# Fitting a helical minibinder to an EfeO-type cupredoxin-like domain

A histidine, set in a loop between a valine and a proline, was the most distinctive residue of the binding site on this target, an EfeO-type cupredoxin-like domain-containing protein from the Terrabacteria group. Its ring offered both a packing surface and a hydrogen-bonding partner.

Target sequence: MEETAENVAFTQTSLTAPAGQGFAIQFANKDSGTQHNIEIKKPDGSDAFKGEIFAGPGERTYSVPPLAAGTYPFVCTVHPTSMMGTLTVK

Starting minibinder, 92 residues: MLREALRLERTLTRRIAELEELSKYLSEEDTETAKALISNMRNAIKKFKAGLSPKVVKTMRAHARDGEATIAAAREAIAEARASGNSSNLKQ

However plausible they seem, all structures and binding effects described here were computed rather than measured.

At the outset, binder helix 2 lay along target residues Ser32 to Gln35 and reached Lys50, Ile53 and Thr77. Helix 3 covered the target's Asn7, Val8 and the loop from His79 to Ser82. Each step mutated the best design so far.

## 1. T33S

For binding to the target, T33S was predicted to be beneficial, and it was kept. Threonine had rested against target Thr77, whereas serine only grazed Thr77 and Val78. Binder Ala36 and Leu37 now settled onto target Val78, and binder Asn40 hydrogen-bonded to target His79, although binder Lys58 and His63 lost hydrogen bonds. Removing a methyl group may have let helix 2 sit closer.

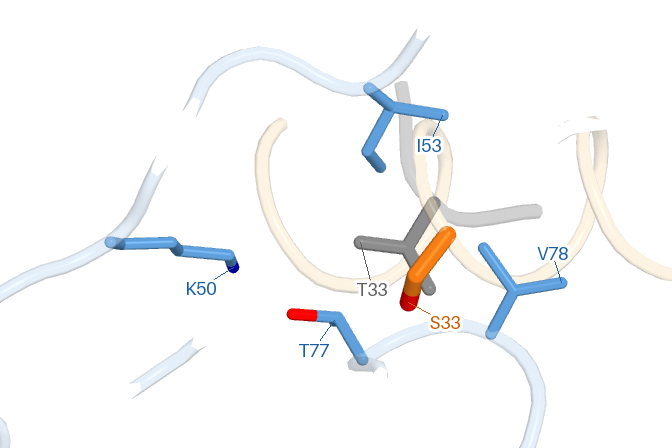
T33S beside target Thr77 and Val78, with the old side chain gray, the new one orange and target residues blue. These views use one predicted model apiece and draw its polar contacts as dashes; a bond that most other predictions lack is treated as absent in the text.

## 2. N40H+D66Y

With N40H+D66Y, the complex was expected to be far less stable, and the pair was discarded. Binder Asn40 had hydrogen-bonded to the target's Gln35 backbone and His79, and binder Asp66 to the backbone and side chains of target Thr81 and Ser82. The variant could not be placed reliably. Rings may have crowded these polar sites, but neither mutation could be blamed alone.

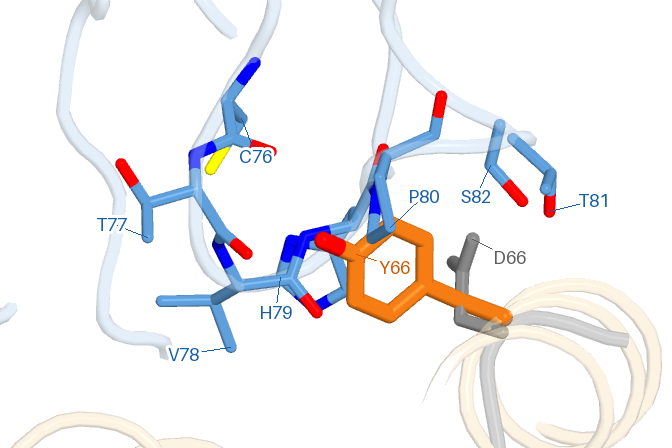
D66Y, laid onto the earlier design's pose, beside target Cys76 to Ser82.

## 3. A62R

Predicted binding suffered greatly with A62R. Binder Ala62 had nestled against target Val8 while its backbone hydrogen-bonded to target Ser82. No dependable arrangement emerged with arginine, probably because so close an approach left little room for a long, charged side chain.

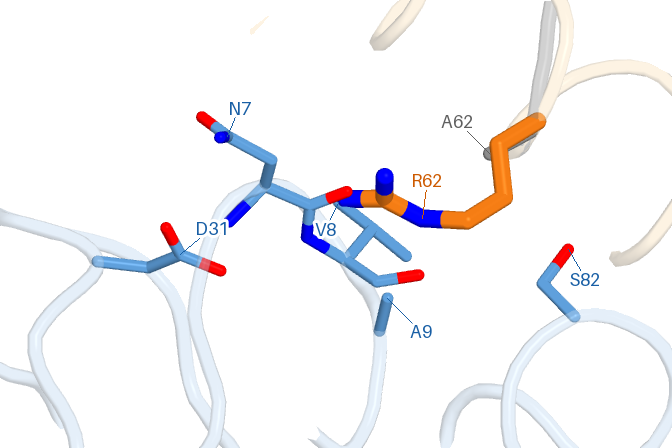
A62R, superimposed on the earlier pose, near target Val8 and Ser82.

## 4. E29Y

E29Y in the binder greatly weakened modelled binding. Glutamate had formed a salt bridge with target Lys50, despite the like charge of target Asp47 nearby. Tyrosine found no lasting partner, and a new contact between binder Glu32 and target Ile53 apparently could not compensate. Either the lost charge pair or the added bulk may have mattered.

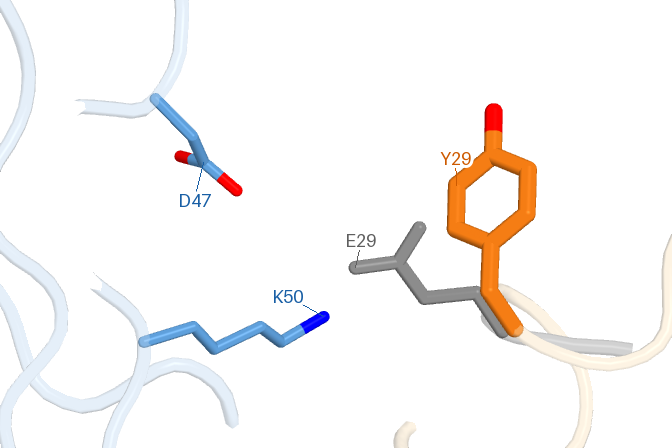
E29Y with target Asp47 and Lys50.

## 5. K55R

For target binding, K55R was computed to be about neutral, so lysine stayed. Both side chains lay against target Asn7, and arginine added a hydrogen bond to it. At an exposed position, such a bond may merely replace one to water.

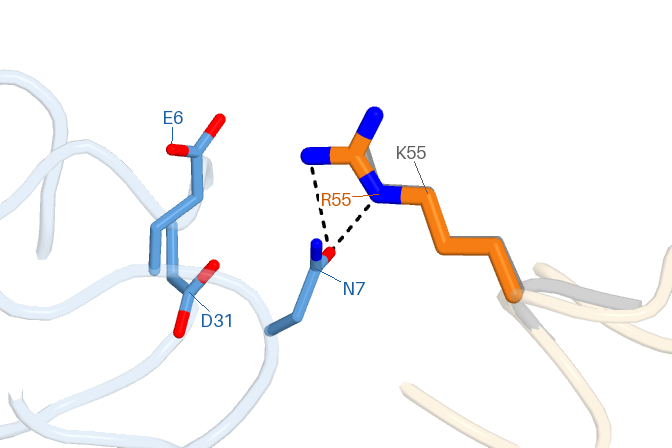
K55R near target Glu6, Asn7 and Asp31.

## 6. S33I

Once the binder acquired S33I, the predicted complex was far less stable. Isoleucine leaned on target Thr77, as threonine had, and the hydrogen bonds from binder Lys58 and His63 returned. However, binder Asn40 and Ala62 lost theirs to target His79 and Ser82, and binder His63 left target Val8. A branched side chain here seemed to prop the helices in a poorer position.

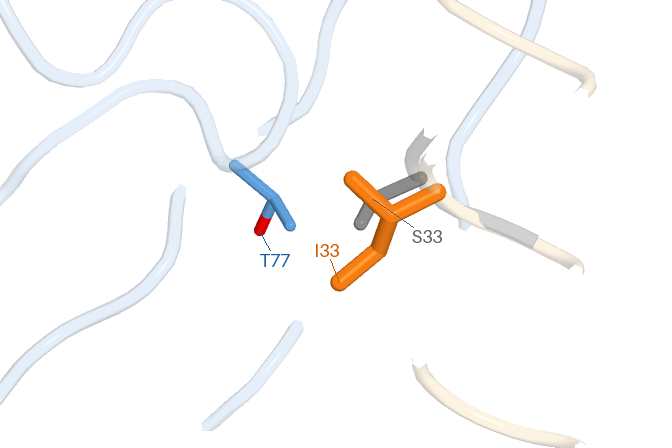
S33I beside target Thr77.

## 7. A69K

With A69K, modelled binding suffered. Alanine had only brushed target Thr81, while lysine lay against it. The added contact perhaps failed to repay the cost of confining a flexible, charged side chain beside an uncharged partner.

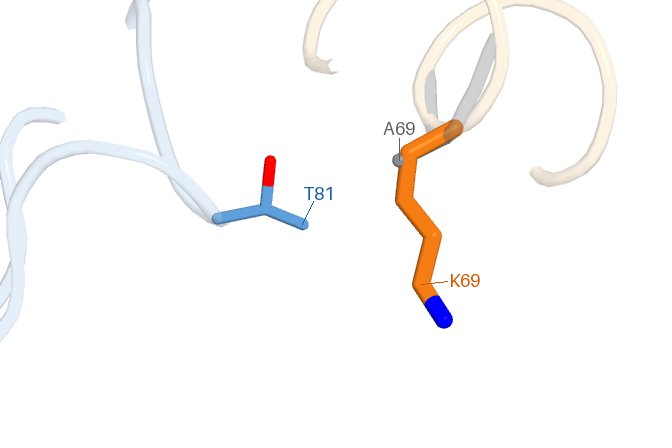
A69K beside target Thr81.

## 8. K55L

K55L was predicted to weaken binding greatly. Leucine touched target Asn7 just as lysine had, so the contacts did not explain the loss. Since arginine was tolerated, the position may have preferred a long, positively charged side chain.

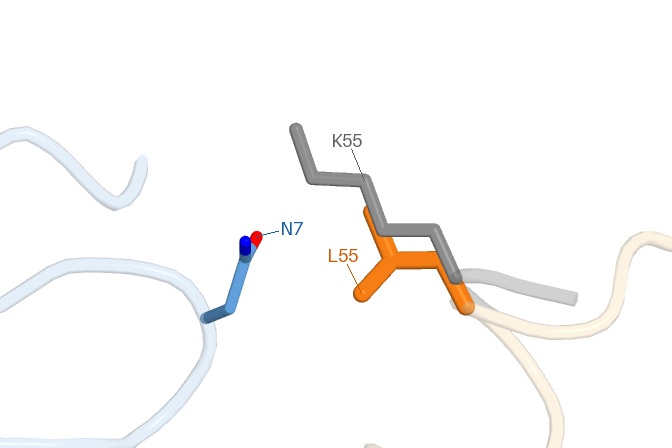
K55L next to target Asn7.

## 9. N40R+T70S

For predicted binding, N40R+T70S was highly detrimental. The variant had no trustworthy placement on the target. Binder Asn40 had fitted against target Thr34, Gln35 and His79, whereas binder Thr70 had no regular partner. Crowding by arginine was therefore the likelier cause, though it was not tested alone.

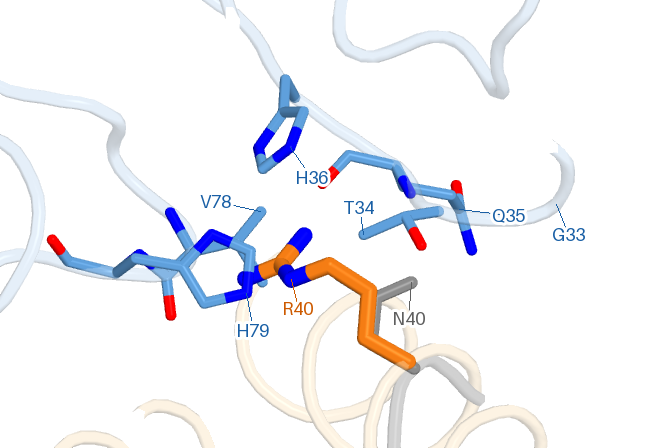
N40R, laid onto the earlier pose, among target Thr34, Gln35, Val78 and His79.

## 10. E29D+N40S

With E29D+N40S, the complex was expected to be far more stable, and this became the best design so far. Binder Ser40 preserved the contact with target Thr34 and the hydrogen bond to the Gln35 backbone. It gave up the bond to target His79, which binder His63 took over, while binder Thr59 gained contact with target Asn7.

Binder Asp29 made no persistent contact, losing both the salt bridge to target Lys50 and the proximity to target Asp47. That bridge was thus dispensable in this setting. Shorter side chains may have eased the fit, but the credit belonged to the pair.

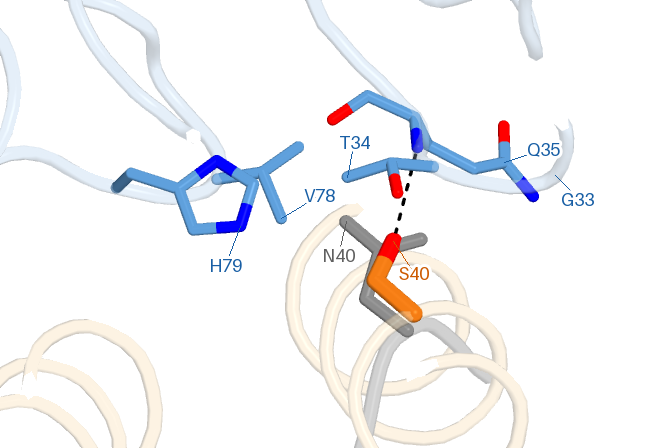
N40S with target Thr34, Gln35 and His79.

## 11. A50K

Computed binding was essentially unaffected by A50K, which was not retained. Neither alanine nor lysine engaged the target from this position on helix 2.

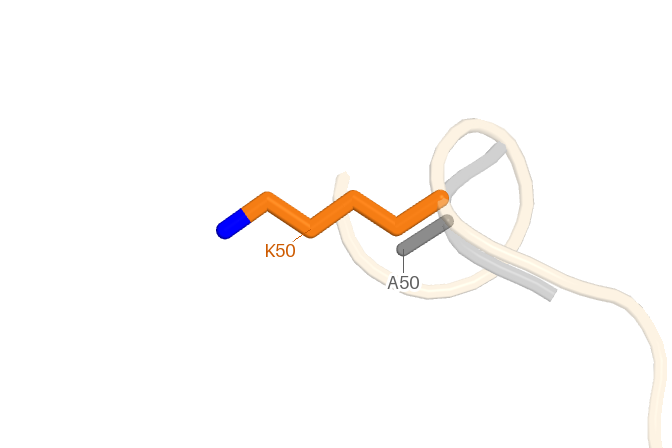
A50K, with no target residue close enough to draw.

## 12. S87F

S87F left predicted binding much as it was, and serine stayed. The position lay in a loop near the binder's C-terminus, where neither side chain found a regular partner on the target.

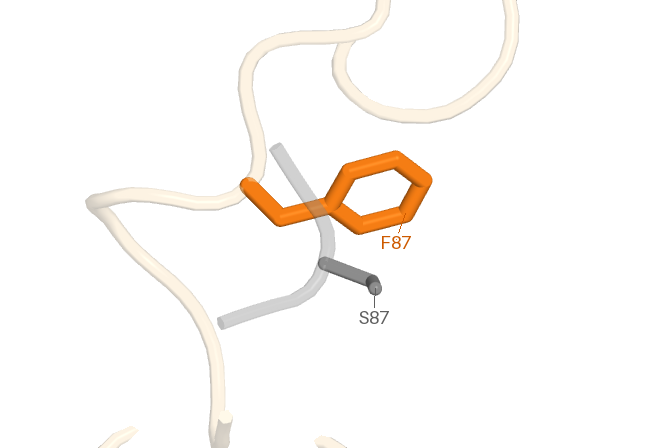
S87F, with the old binder laid onto the new pose and no target residue in range.

## 13. S33K+D66Q

For binding to the target, S33K+D66Q was modelled as highly detrimental. Binder Lys33 pressed on target Thr77. Binder Gln66 spread over target Val78 to Thr81 and still hydrogen-bonded to Thr81, but lacked aspartate's bonds to Ser82. Binder Ala62 also lost its bond to that serine, and binder Thr59 left target Asn7 and Val8. Bulk at position 33, the loss of a compact carboxylate suited to the loop's hydrogen-bond donors, or both could have been responsible.

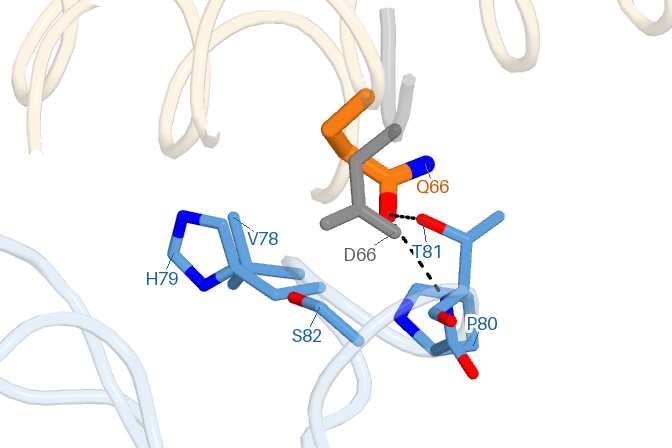
D66Q against the target loop from Val78 to Ser82.

## 14. R65Y

When the binder acquired R65Y, the computed complex was far less stable. Arginine had skimmed target Thr81 and Ser82, whereas tyrosine rested on Thr81. Binder Ala62 lost its backbone bond to target Ser82, and binder Thr59 parted from target Asn7, suggesting that the ring displaced helix 3.

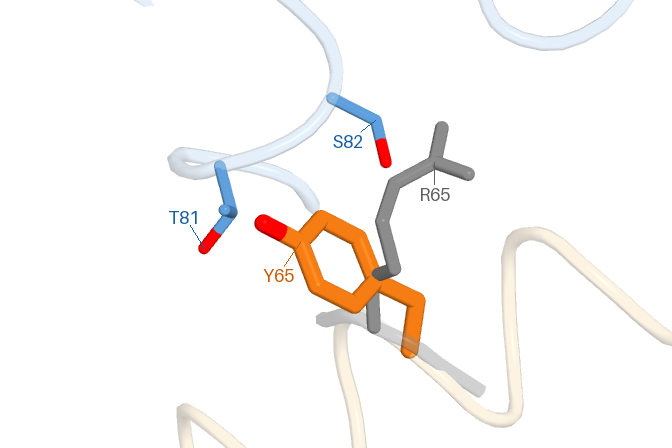
R65Y beside target Thr81 and Ser82.

## 15. K46A+A50K

With K46A+A50K, predicted binding was about unchanged, and the pair was set aside. The mutations moved a positive charge one turn along helix 2, between positions that did not engage the target before or after.

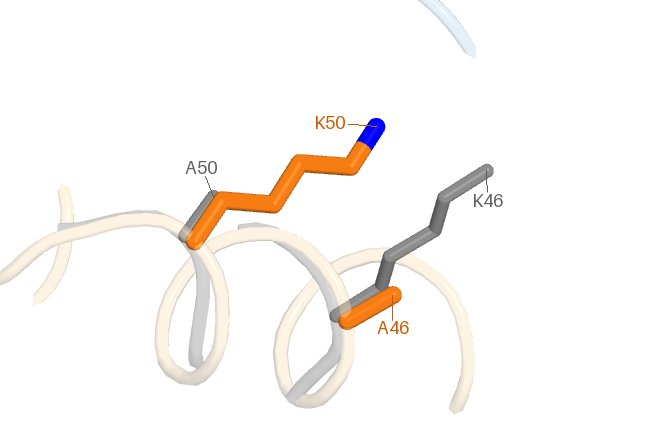
K46A+A50K, with no target residue near enough to show.

## 16. A62L

A62L in the binder weakened modelled binding. Leucine still met target Val8, but the backbone bond to target Ser82 disappeared, and binder Thr59 lost target Asn7 and Val8. Together with the arginine result, this suggested that alanine's small size let helix 3 lie close.

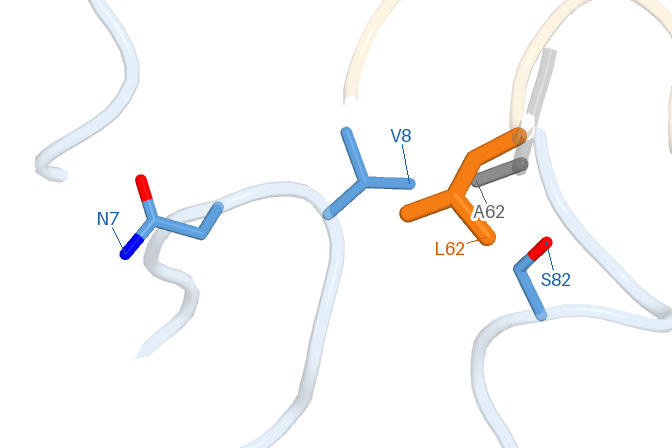
A62L among target Asn7, Val8 and Ser82.

## 17. R65L

For predicted binding, R65L was roughly neutral, and arginine stayed. Leucine gave up the faint contacts with target Thr81 and Ser82, and binder Asp66 lost its bond to the side chain of that threonine. Position 65 apparently needed no charge, so tyrosine's penalty more likely came from its ring.

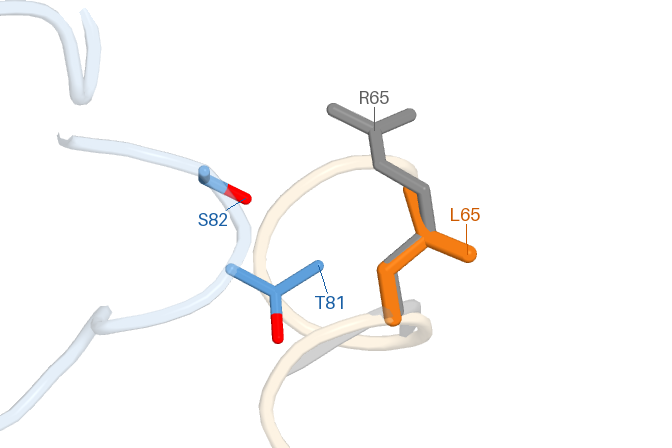
R65L near target Thr81 and Ser82.

## 18. K58R+T59A

With K58R+T59A, the complex was expected to be about as stable as before, and the pair was not adopted. Binder Arg58 hydrogen-bonded to the backbone of target Asn7, a residue lysine had scarcely reached, while binder Ala59 loosened threonine's contact with target Asn7 and Val8. A gain and a loss may have cancelled, or both may have been minor.

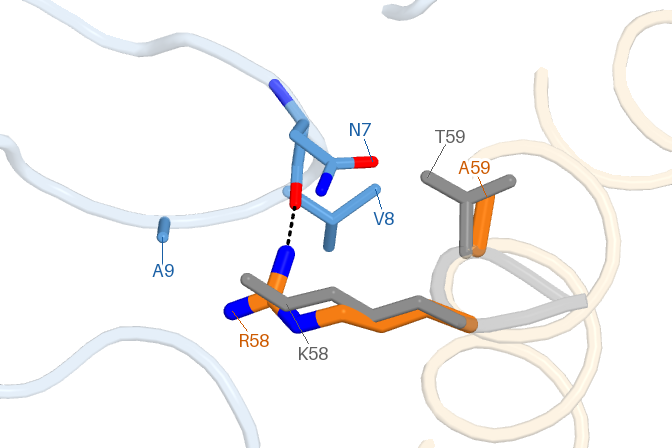
K58R+T59A beside target Asn7, Val8 and Ala9.

## What the target asked of a binder

The best design overall came from step 10. It carried E29D+T33S+N40S and was predicted to bind far better than the starting design, through a confidently modelled interface.

Final sequence: MLREALRLERTLTRRIAELEELSKYLSEDDTESAKALISSMRNAIKKFKAGLSPKVVKTMRAHARDGEATIAAAREAIAEARASGNSSNLKQ

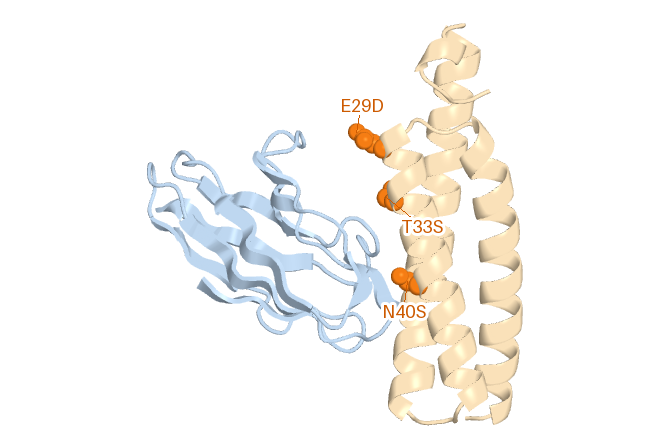
The final complex, with the target pale blue, the binder pale orange and the side chains that differ from the start as orange spheres.

On binder helix 2, the predictions favored compact side chains: serine at 33, with nonpolar Ala36 and Leu37 covering target Val78, and serine at 40 in combination with aspartate at 29. The binder's polar Ser40, Asn43 and Lys47 hydrogen-bonded to the target backbone at Gln35 and Ser32.

On helix 3, they favored a small Ala62 beside target Val8, a hydrogen-bonding His63 against target His79, and the short carboxylate of Asp66 at target Thr81 and Ser82. Binder Thr59 added packing on target Asn7 and Val8, and lysine or arginine suited binder position 55.

The predictions argued against larger side chains at binder positions 33 and 62, tyrosine at 29 or 65, leucine at 55 and lysine at 69. Enlarging 40 or 66 also fared badly, though only paired mutations tested this. Overall, the modelled site seemed to reward close seating of both helices more than extra contact from any one large side chain.